# Side-chain replacements in a minibinder against an ABM domain-containing protein

The target is an ABM domain-containing protein from Didymodactylos carnosus.

Target sequence: MNSVVLPLVVDVYAKPDKIEHVKQVLFDLIEPARKSEGCMKYRLYENVVDAAHFTIVTQWASEDAYEDHLQSDCVKKATELLKDDFSKPADVKKYKHVHLDRGSNKKTKNSSTFCIIL

Starting binder sequence: NKELLREILIETAKEEGDPVVMFHFVLEPSGDPELAINSGVFSKKRKKKAKKIAKKAEKKLKKLQ

In silico complex, binder last:
Amino acid sequence: MNSVVLPLVVDVYAKPDKIEHVKQVLFDLIEPARKSEGCMKYRLYENVVDAAHFTIVTQWASEDAYEDHLQSDCVKKATELLKDDFSKPADVKKYKHVHLDRGSNKKTKNSSTFCIIL
Amino acid sequence: NKELLREILIETAKEEGDPVVMFHFVLEPSGDPELAINSGVFSKKRKKKAKKIAKKAEKKLKKLQ
């Protein structure tokens, strides 16, 4: 019953003098996070306009998998390392996949042509 | 005195052995426990625990003043 896929997007904002430290700590989380049970997606991005703004796009097999990740030693260490490094509140957003009732058909037969135009 | 409260919130969550709550207090630099709790992705049960931890931290702060 609790195996609903959980897409989560986290936005964090480093203090100006902490940007490289925050980047390194977040980067070092990638591999342990991707290896954790139930991690389906874990990607780190830096905003091209605001170098202090980092976005982590994640997907977890369940809410339990996400909570287990948060309880891991690597997140505990990251939490300690980052405790005074943010300039404003992080934004943690929970999503669900959008599924249209149009009969989950794949793209039209012209999808390759359509992608070229886009 | 929100900086001192924030330190106590983080340490209290650590003492209670709740790294999920600790994580969310770290994510809130203002030191406002209500903002940290309300912006977090919490189960209902975890949200209650976070509020209890915040109450403990506020009691500790009052004893220091």

Every structure and binding outcome here is predicted from a computed interface rather than measured.

## Step 1: Met22 to Leu, Glu28 to Gln, Arg46 to Gly

Problem: Does the variant with these replacements weaken or strengthen the binder's predicted association with the target?

Solution: It weakens the predicted association. In the starting binder, Met22 and Glu28 of helix 2 rest against the target, the first on Thr79 and Glu80, the second on Pro89. Arg46 of helix 4 forms a salt bridge with target Glu67. The variant cannot be placed reliably, and no single replacement can be blamed. The starting design remains the parent, the best design so far, on which each step builds.

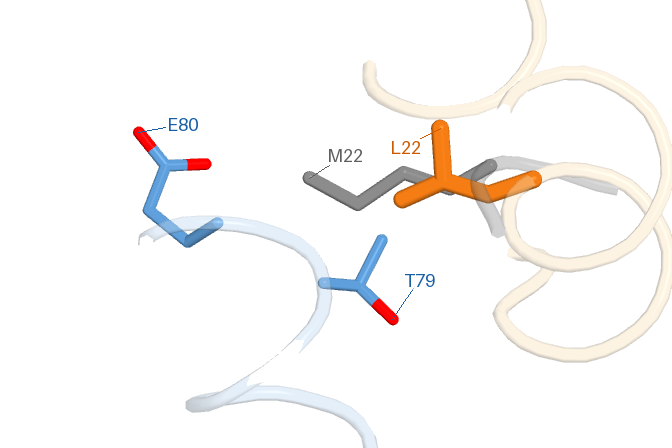
Met22 to Leu beside target Thr79 and Glu80, with the old side chain gray, the new one orange and target residues blue. Here and below, any dashes link polar atoms that lie close in one sampled model; the description keeps to bonds found in a majority of the models.

## Step 2: Val20 to Pro

Problem: What does Val20 to Pro, early in binder helix 2, do to binding?

Solution: It weakens predicted binding. Val20 lies against target Leu70 and Gln71. Proline restricts the backbone and lacks an amide hydrogen, which may be awkward directly after binder Pro19, though there is no dependable model of the complex to confirm this. The parent stays.

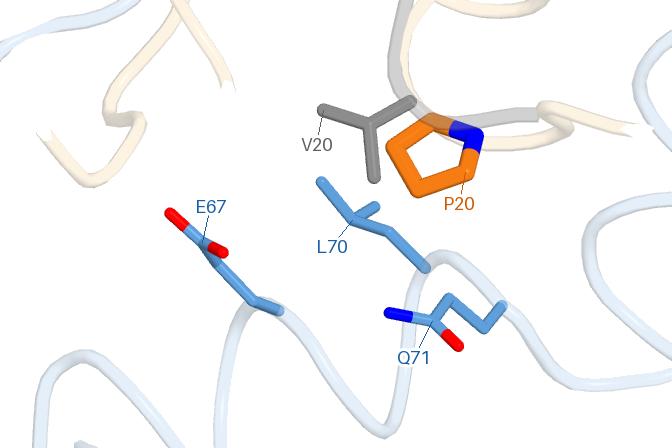
Val20 to Pro with target Glu67, Leu70 and Gln71.

## Step 3: Lys14 to Arg, Val26 to Ala

Problem: Is this variant predicted to strengthen or weaken binding to the target?

Solution: It is predicted to weaken it. Lys14 in binder helix 1 pairs with target Glu80, and Val26 in helix 2 touches target Thr79 and Lys83. Arginine keeps the charge while alanine gives up nonpolar bulk, so lost packing is plausible. However, the replacements are not separated and the variant's position is uncertain. Neither is kept.

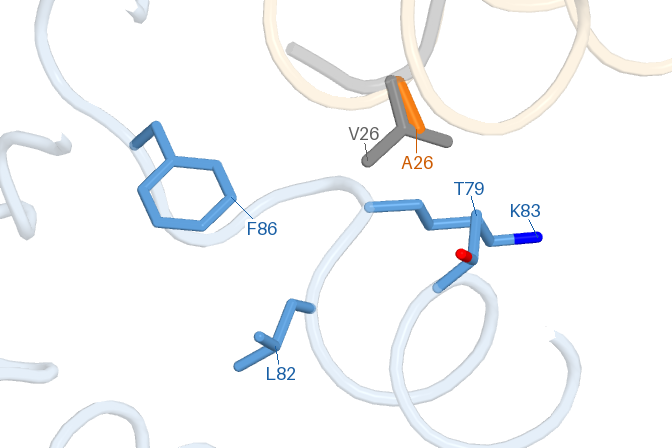
Val26 to Ala with target Thr79, Leu82, Lys83 and Phe86.

## Step 4: Arg46 to Ser

Problem: What does Arg46 to Ser do to the strength of the complex?

Solution: Nothing notable is predicted. Serine is short and neutral and cannot reproduce the salt bridge to target Glu67, which suggests that the bridge is dispensable. The model is too uncertain to show what serine does instead. The parent keeps Arg46.

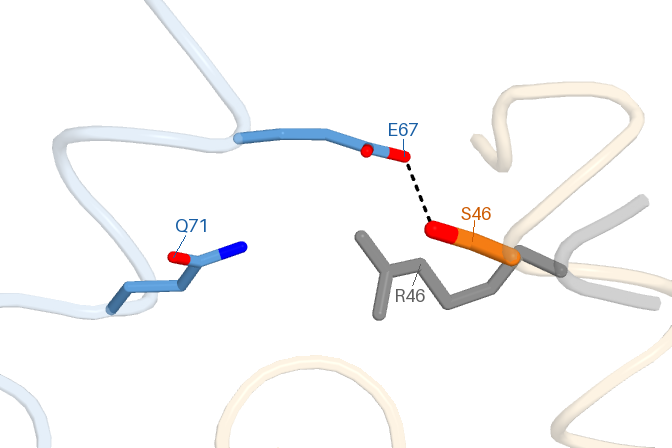
Arg46 to Ser with target Glu67 and Gln71.

## Step 5: Lys14 to Leu, Phe23 to Glu

Problem: Does this pair of replacements weaken or strengthen the modelled association?

Solution: The modelled association weakens. Leucine cannot form the salt bridge that binder Lys14 makes with target Glu80. Glutamate puts a charge where the Phe23 ring of helix 2 meets nonpolar target Leu70 and Val75, and burying a charge is usually costly. Either could be responsible, and no clear bound arrangement emerges. Both are discarded.

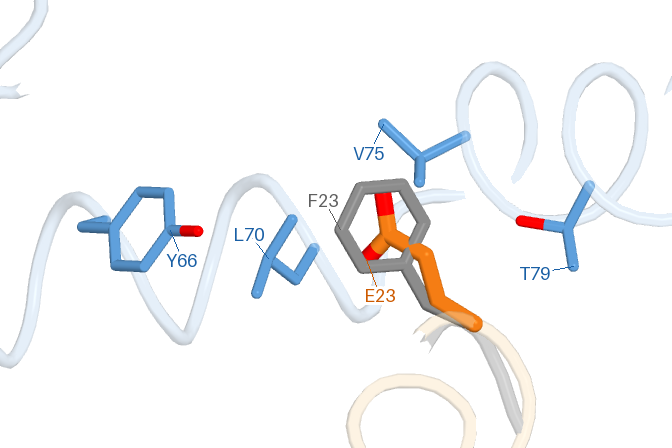
Phe23 to Glu, with the variant laid onto the parent's pose, near target Tyr66, Leu70, Val75 and Thr79.

## Step 6: Arg46 to Glu

Problem: What does Arg46 to Glu do to binding?

Solution: It weakens predicted binding. The binder residue that pairs with target Glu67 becomes negative itself. Since neutral serine is tolerated here, repulsion is a likelier cause than the missing salt bridge, although the variant's contacts are unresolved. The parent is unchanged.

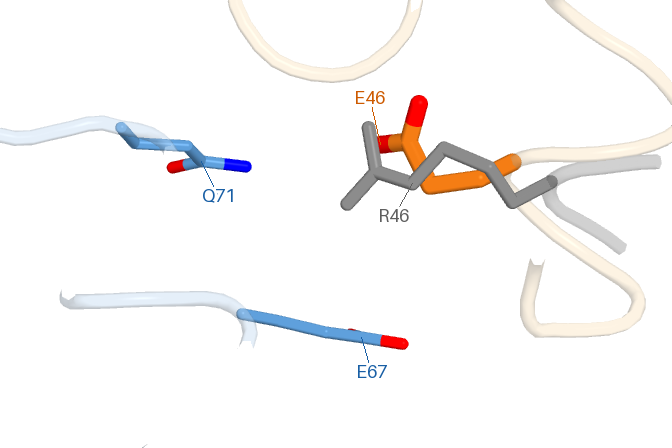
Arg46 to Glu with target Glu67 and Gln71.

## Step 7: Glu11 to Asp

Problem: Is the Glu11 to Asp variant predicted to strengthen or weaken binding?

Solution: Neither; predicted binding stays about the same. Glu11 in binder helix 1 has no lasting contact with the target, and the shorter aspartate only grazes target Lys83. Binder Val26 gains a contact with target Phe86, to no evident benefit. Keeping the charge at a peripheral site seems to change little, and the parent retains Glu11.

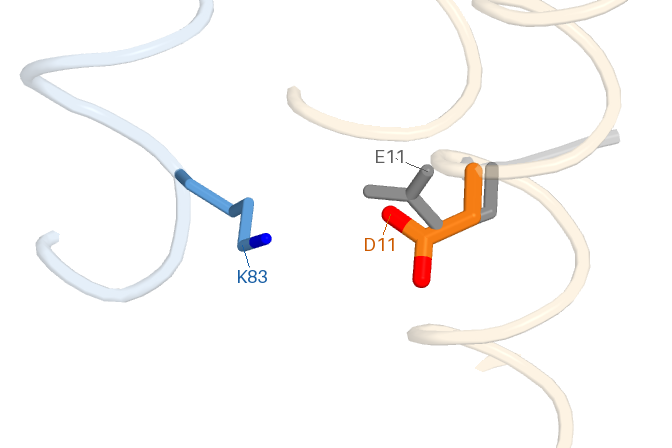
Glu11 to Asp with target Lys83.

## Step 8: Glu11 to Lys, Leu27 to Ile, Ser43 to Thr

Problem: What do these replacements do to the strength of the complex?

Solution: They are predicted to weaken it. In the parent, Glu11 is peripheral and loop residue Ser43 only brushes target Glu63 and Glu67. Leu27 in helix 2 is more engaged, nestling against target Phe86 and Ala90 and sharing a backbone hydrogen bond with Ala90. Isoleucine branches closer to the backbone and might disturb that fit. Without a trustworthy structure or separate variants, the other replacements remain suspects too. None is carried forward.

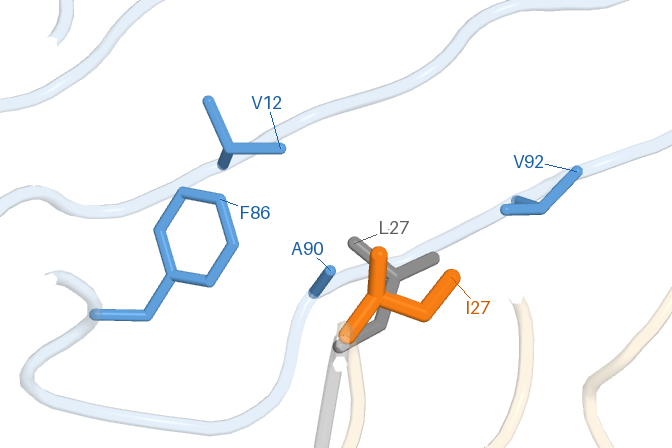
Leu27 to Ile with target Val12, Phe86, Ala90 and Val92.

## Step 9: Ile8 to Leu, Pro19 to Gly, Met22 to Phe

Problem: Does this variant weaken or strengthen the computed association with the target?

Solution: It strengthens the computed association. Position 8 in binder helix 1 has no stable target contact before or after. In helix 2, Pro19 leans on target Gln71 and Lys76, whereas Gly19 makes a backbone hydrogen bond to Gln71. Phe22 keeps methionine's contacts with target Thr79 and Glu80 and also reaches Lys76. Binder Val20 gains target Glu67, while binder Phe23 loses target Val75.

Glycine may let the backbone approach more closely, and the broad ring may cover the target helix better, but the credit belongs to the set. This variant becomes the parent.

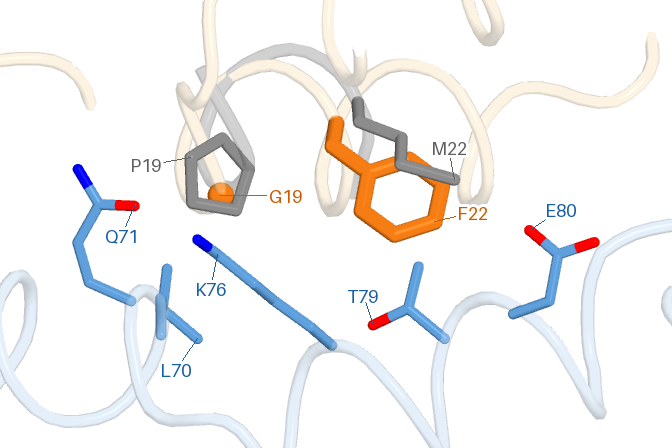
Met22 to Phe and Pro19 to Gly with target Leu70, Gln71, Lys76, Thr79 and Glu80.

## Step 10: Val20 to Pro

Problem: What does Val20 to Pro do to binding in this parent?

Solution: It strengthens predicted binding. Like valine, Pro20 sits against target Glu67, Leu70 and Gln71. The additions lie elsewhere: the backbone of binder Gly17 hydrogen-bonds to target Gln71, and binder His24 and Val41 meet target Val92 and Lys94, respectively.

The same replacement loses in step 2, when its neighbour is Pro19. Proline often suits the start of a helix, and after a flexible glycine it may set helix 2 in a useful position. Pro20 joins the parent.

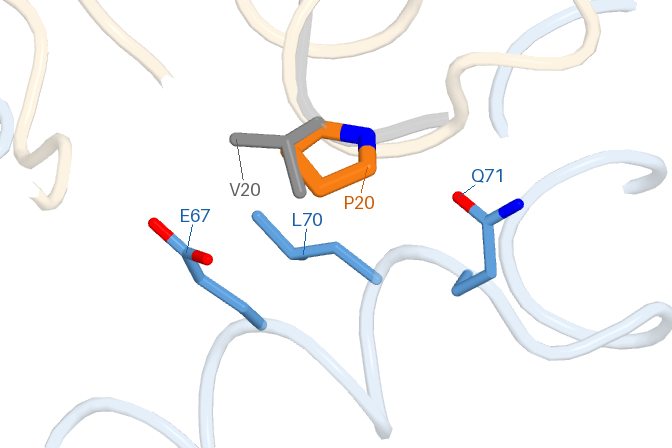
Val20 to Pro with target Glu67, Leu70 and Gln71.

## Step 11: Arg46 to Ser

Problem: In this parent, is Arg46 to Ser predicted to strengthen or weaken binding?

Solution: It is predicted to strengthen it. Arginine's packing and salt bridge with target Glu67 give way to a serine hydrogen bond, and binder His24 loses touch with target Val92. These contacts do not explain the gain. A short side chain may cost less to hold still, but the neutral result in step 4 suggests that any advantage depends on the surrounding design. Ser46 is kept.

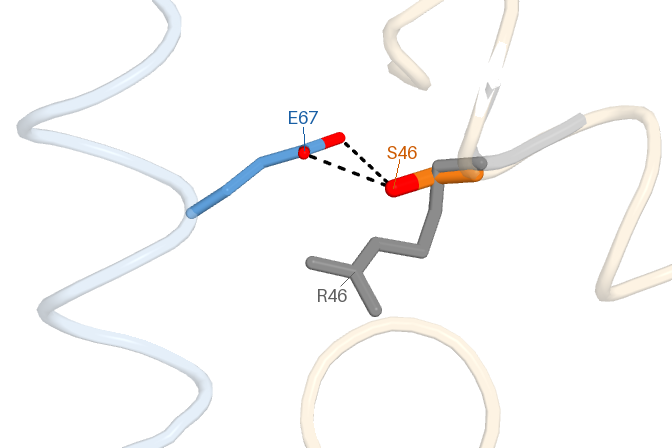
Arg46 to Ser with target Glu67.

## Step 12: Glu28 to Gln, Pro29 to Ala

Problem: What do these replacements, where binder helix 2 runs into a loop, do to the strength of the complex?

Solution: They strengthen the modelled complex. Glu28 rests on target Pro89, whereas Gln28 only skims Pro89 and Ala90. Pro29 contacts target Phe86, Lys88 and Pro89, whereas Ala29 has no steady partner. Elsewhere, binder Phe23 regains target Val75, binder His24 hydrogen-bonds to target Tyr66, and binder Ser43 settles against target Glu63. Releasing this end of the helix may let the rest seat better. Both replacements enter the parent, their separate contributions unknown.

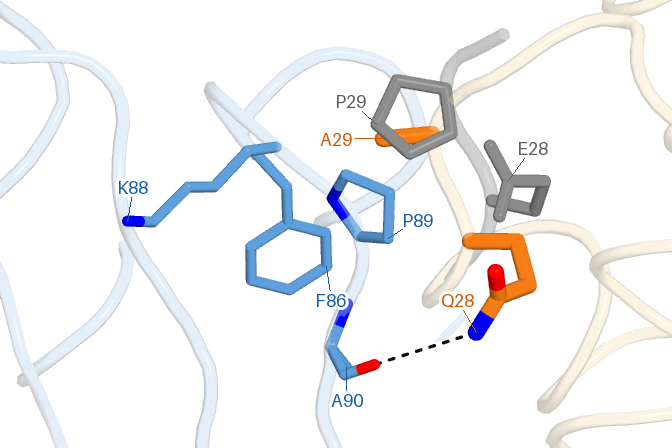
Pro29 to Ala and Glu28 to Gln with target Phe86, Lys88, Pro89 and Ala90.

## Step 13: Ser43 to Pro

Problem: Does the Ser43 to Pro variant weaken or strengthen the predicted association?

Solution: It greatly weakens the predicted association. In the parent, this loop serine touches target Glu63 and hydrogen-bonds to target Glu67 through both backbone and side chain. Proline has neither an amide hydrogen nor a hydroxyl, and merely lies against target Tyr66 and Glu67.

Binder Gly17 also loses its backbone bonds to target Gln71 and Lys76. Like charges draw together, binder Glu3 with target Asp84 and binder Lys14 with target Lys83. The binder appears to shift, and a new contact between its Ser30 and target Lys88 does not compensate. Ser43 stays.

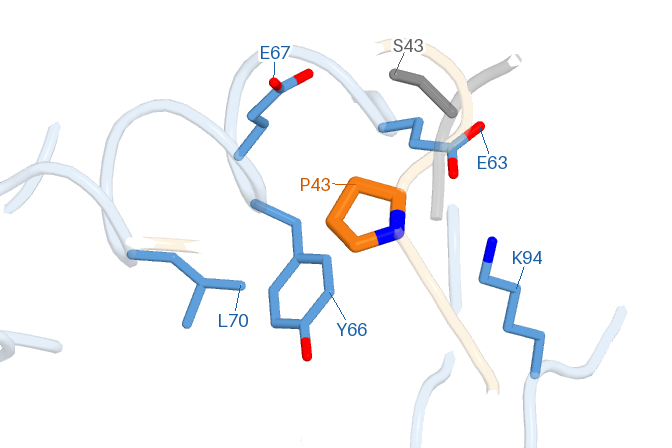
Ser43 to Pro with target Glu63, Tyr66, Glu67, Leu70 and Lys94.

## Step 14: Gly17 to Asp, Pro33 to Phe

Problem: What do these replacements do to binding?

Solution: They sharply weaken predicted binding. From its loop, binder Gly17 makes backbone hydrogen bonds to target Gln71 and Lys76, while Asp17 hardly reaches Gln71. Binder Pro20 loses its contact with target Gln71, and binder His24 its bond to target Tyr66. The loop may need glycine's small size and flexibility. Position 33 in binder helix 3 has no persistent target contact in either form, but its replacement could affect the fold. Neither is adopted.

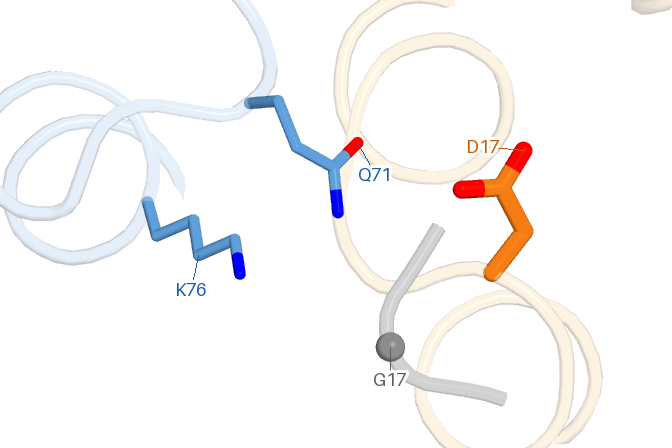
Gly17 to Asp with target Gln71 and Lys76.

## Step 15: Arg6 to Ala, Phe22 to Leu, Ser43 to Thr

Problem: Is this variant predicted to strengthen or weaken binding to the target?

Solution: It is predicted to weaken it greatly. Arg6 in binder helix 1 forms a salt bridge with target Asp84 and a hydrogen bond to the backbone of target Lys83, and alanine's side chain can do neither. Leucine offers less surface than Phe22 to target Lys76, Thr79 and Glu80. Threonine keeps the hydroxyl of Ser43 but adds a methyl that might crowd target Glu67. With no credible bound structure, these remain competing explanations. The parent stands.

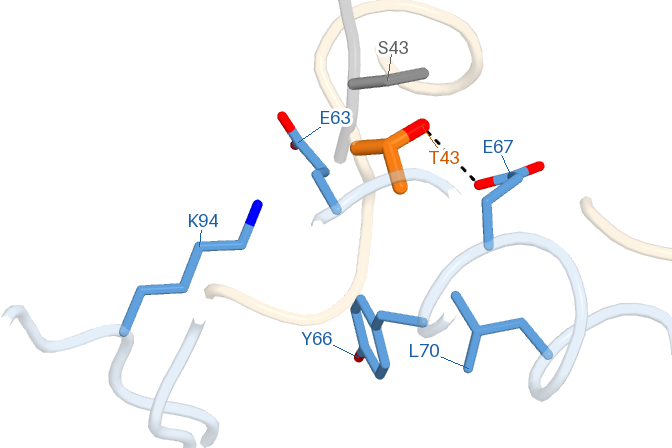
Ser43 to Thr with target Glu63, Tyr66, Glu67, Leu70 and Lys94.

## Step 16: Arg6 to Asn, Pro20 to Ile, Phe42 to Arg

Problem: What do these replacements do to the strength of the complex?

Solution: The complex is predicted to be far weaker. Asparagine lacks the charge and reach that Arg6 brings to target Asp84. Isoleucine removes the rigid Pro20 ring beside target Glu67, Leu70 and Gln71. Loop residue Phe42 only grazes target Glu63 and Glu67, though it might support the binder's own fold. The variant's placement is unreliable, so the cause stays open. The parent is retained.

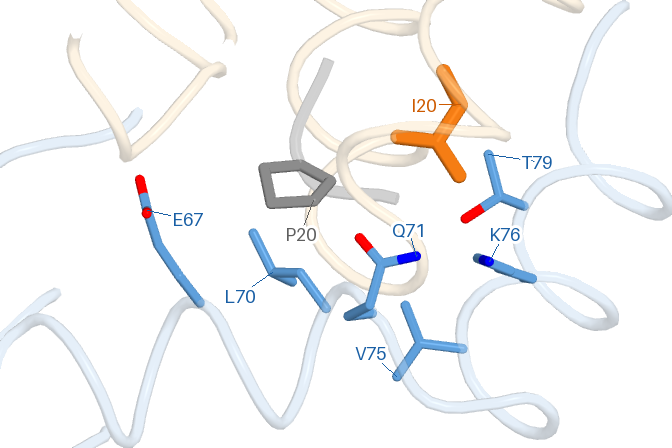
Pro20 to Ile, with the variant laid onto the parent's pose, near target residues including Glu67, Leu70 and Gln71.

## Step 17: Phe23 to Leu

Problem: Does the Phe23 to Leu variant weaken or strengthen the predicted association?

Solution: It does neither, and predicted binding holds steady. Phe23 contacts target Leu70 and Val75, while leucine keeps Leu70 and trades Val75 for Thr79. A sizeable nonpolar side chain appears sufficient here, even without a ring. The parent keeps Phe23.

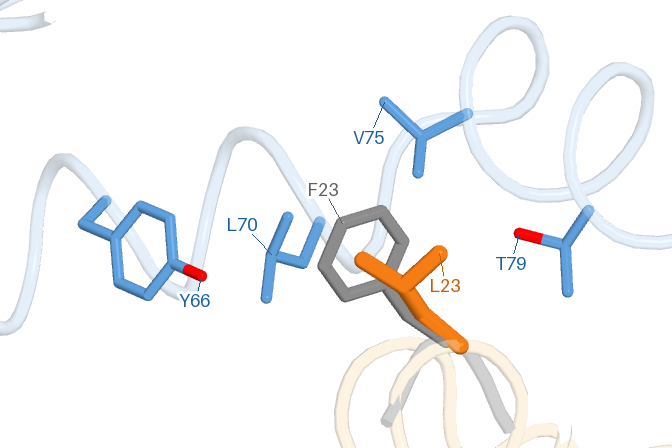
Phe23 to Leu with target Tyr66, Leu70, Val75 and Thr79.

## What this target wants from a binder

The best design is the parent established in step 12. Its interface is modelled with confidence, and it is predicted to bind far better than the start. It carries Ile8 to Leu, Pro19 to Gly, Val20 to Pro, Met22 to Phe, Glu28 to Gln, Pro29 to Ala and Arg46 to Ser.

Final binder sequence: NKELLRELLIETAKEEGDGPVFFHFVLQASGDPELAINSGVFSKKSKKKAKKIAKKAEKKLKKLQ

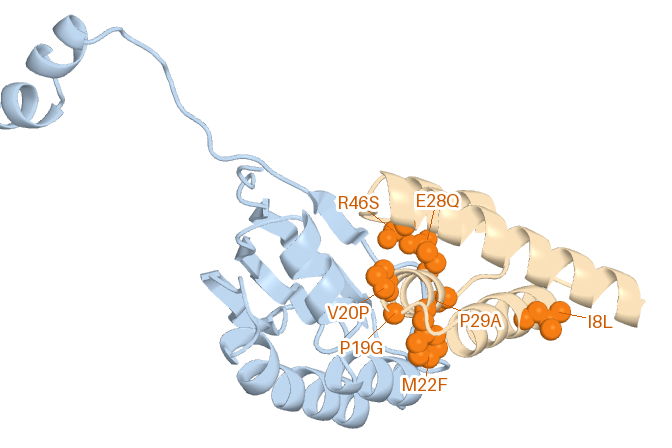
The final complex, with the target pale blue, the binder pale orange and side chains that differ from the start as orange spheres.

The predictions favor a nonpolar face on binder helix 2. Phe22 covers target Lys76, Thr79 and Glu80, and either phenylalanine or leucine at position 23 meets target Leu70. Val26 lies against target Thr79 and Lys83, and Leu27 against target Val12, Phe86 and Ala90. Alongside them, binder His24 hydrogen-bonds to target Tyr66, and binder Val41 touches target Val92.

Around target Gln71, they favor close backbone contact through binder Gly17 and Gly19, followed by Pro20. At target Glu67, they favor small hydrogen-bond donors, binder Ser43 and Ser46. Positive side chains at binder positions 6 and 14 pair with target Asp84 and Glu80, though their value is never tested alone.

The predictions disfavor a negative charge at binder position 46, proline at 43, and proline at 20 in the starting sequence with its Pro19. Evidence against a side chain at 17, a charge at 23, a smaller residue at 26 or isoleucine at 27 is less direct, since each comes with other replacements. A replacement that fails in one parent can be worth trying again once its neighbours change.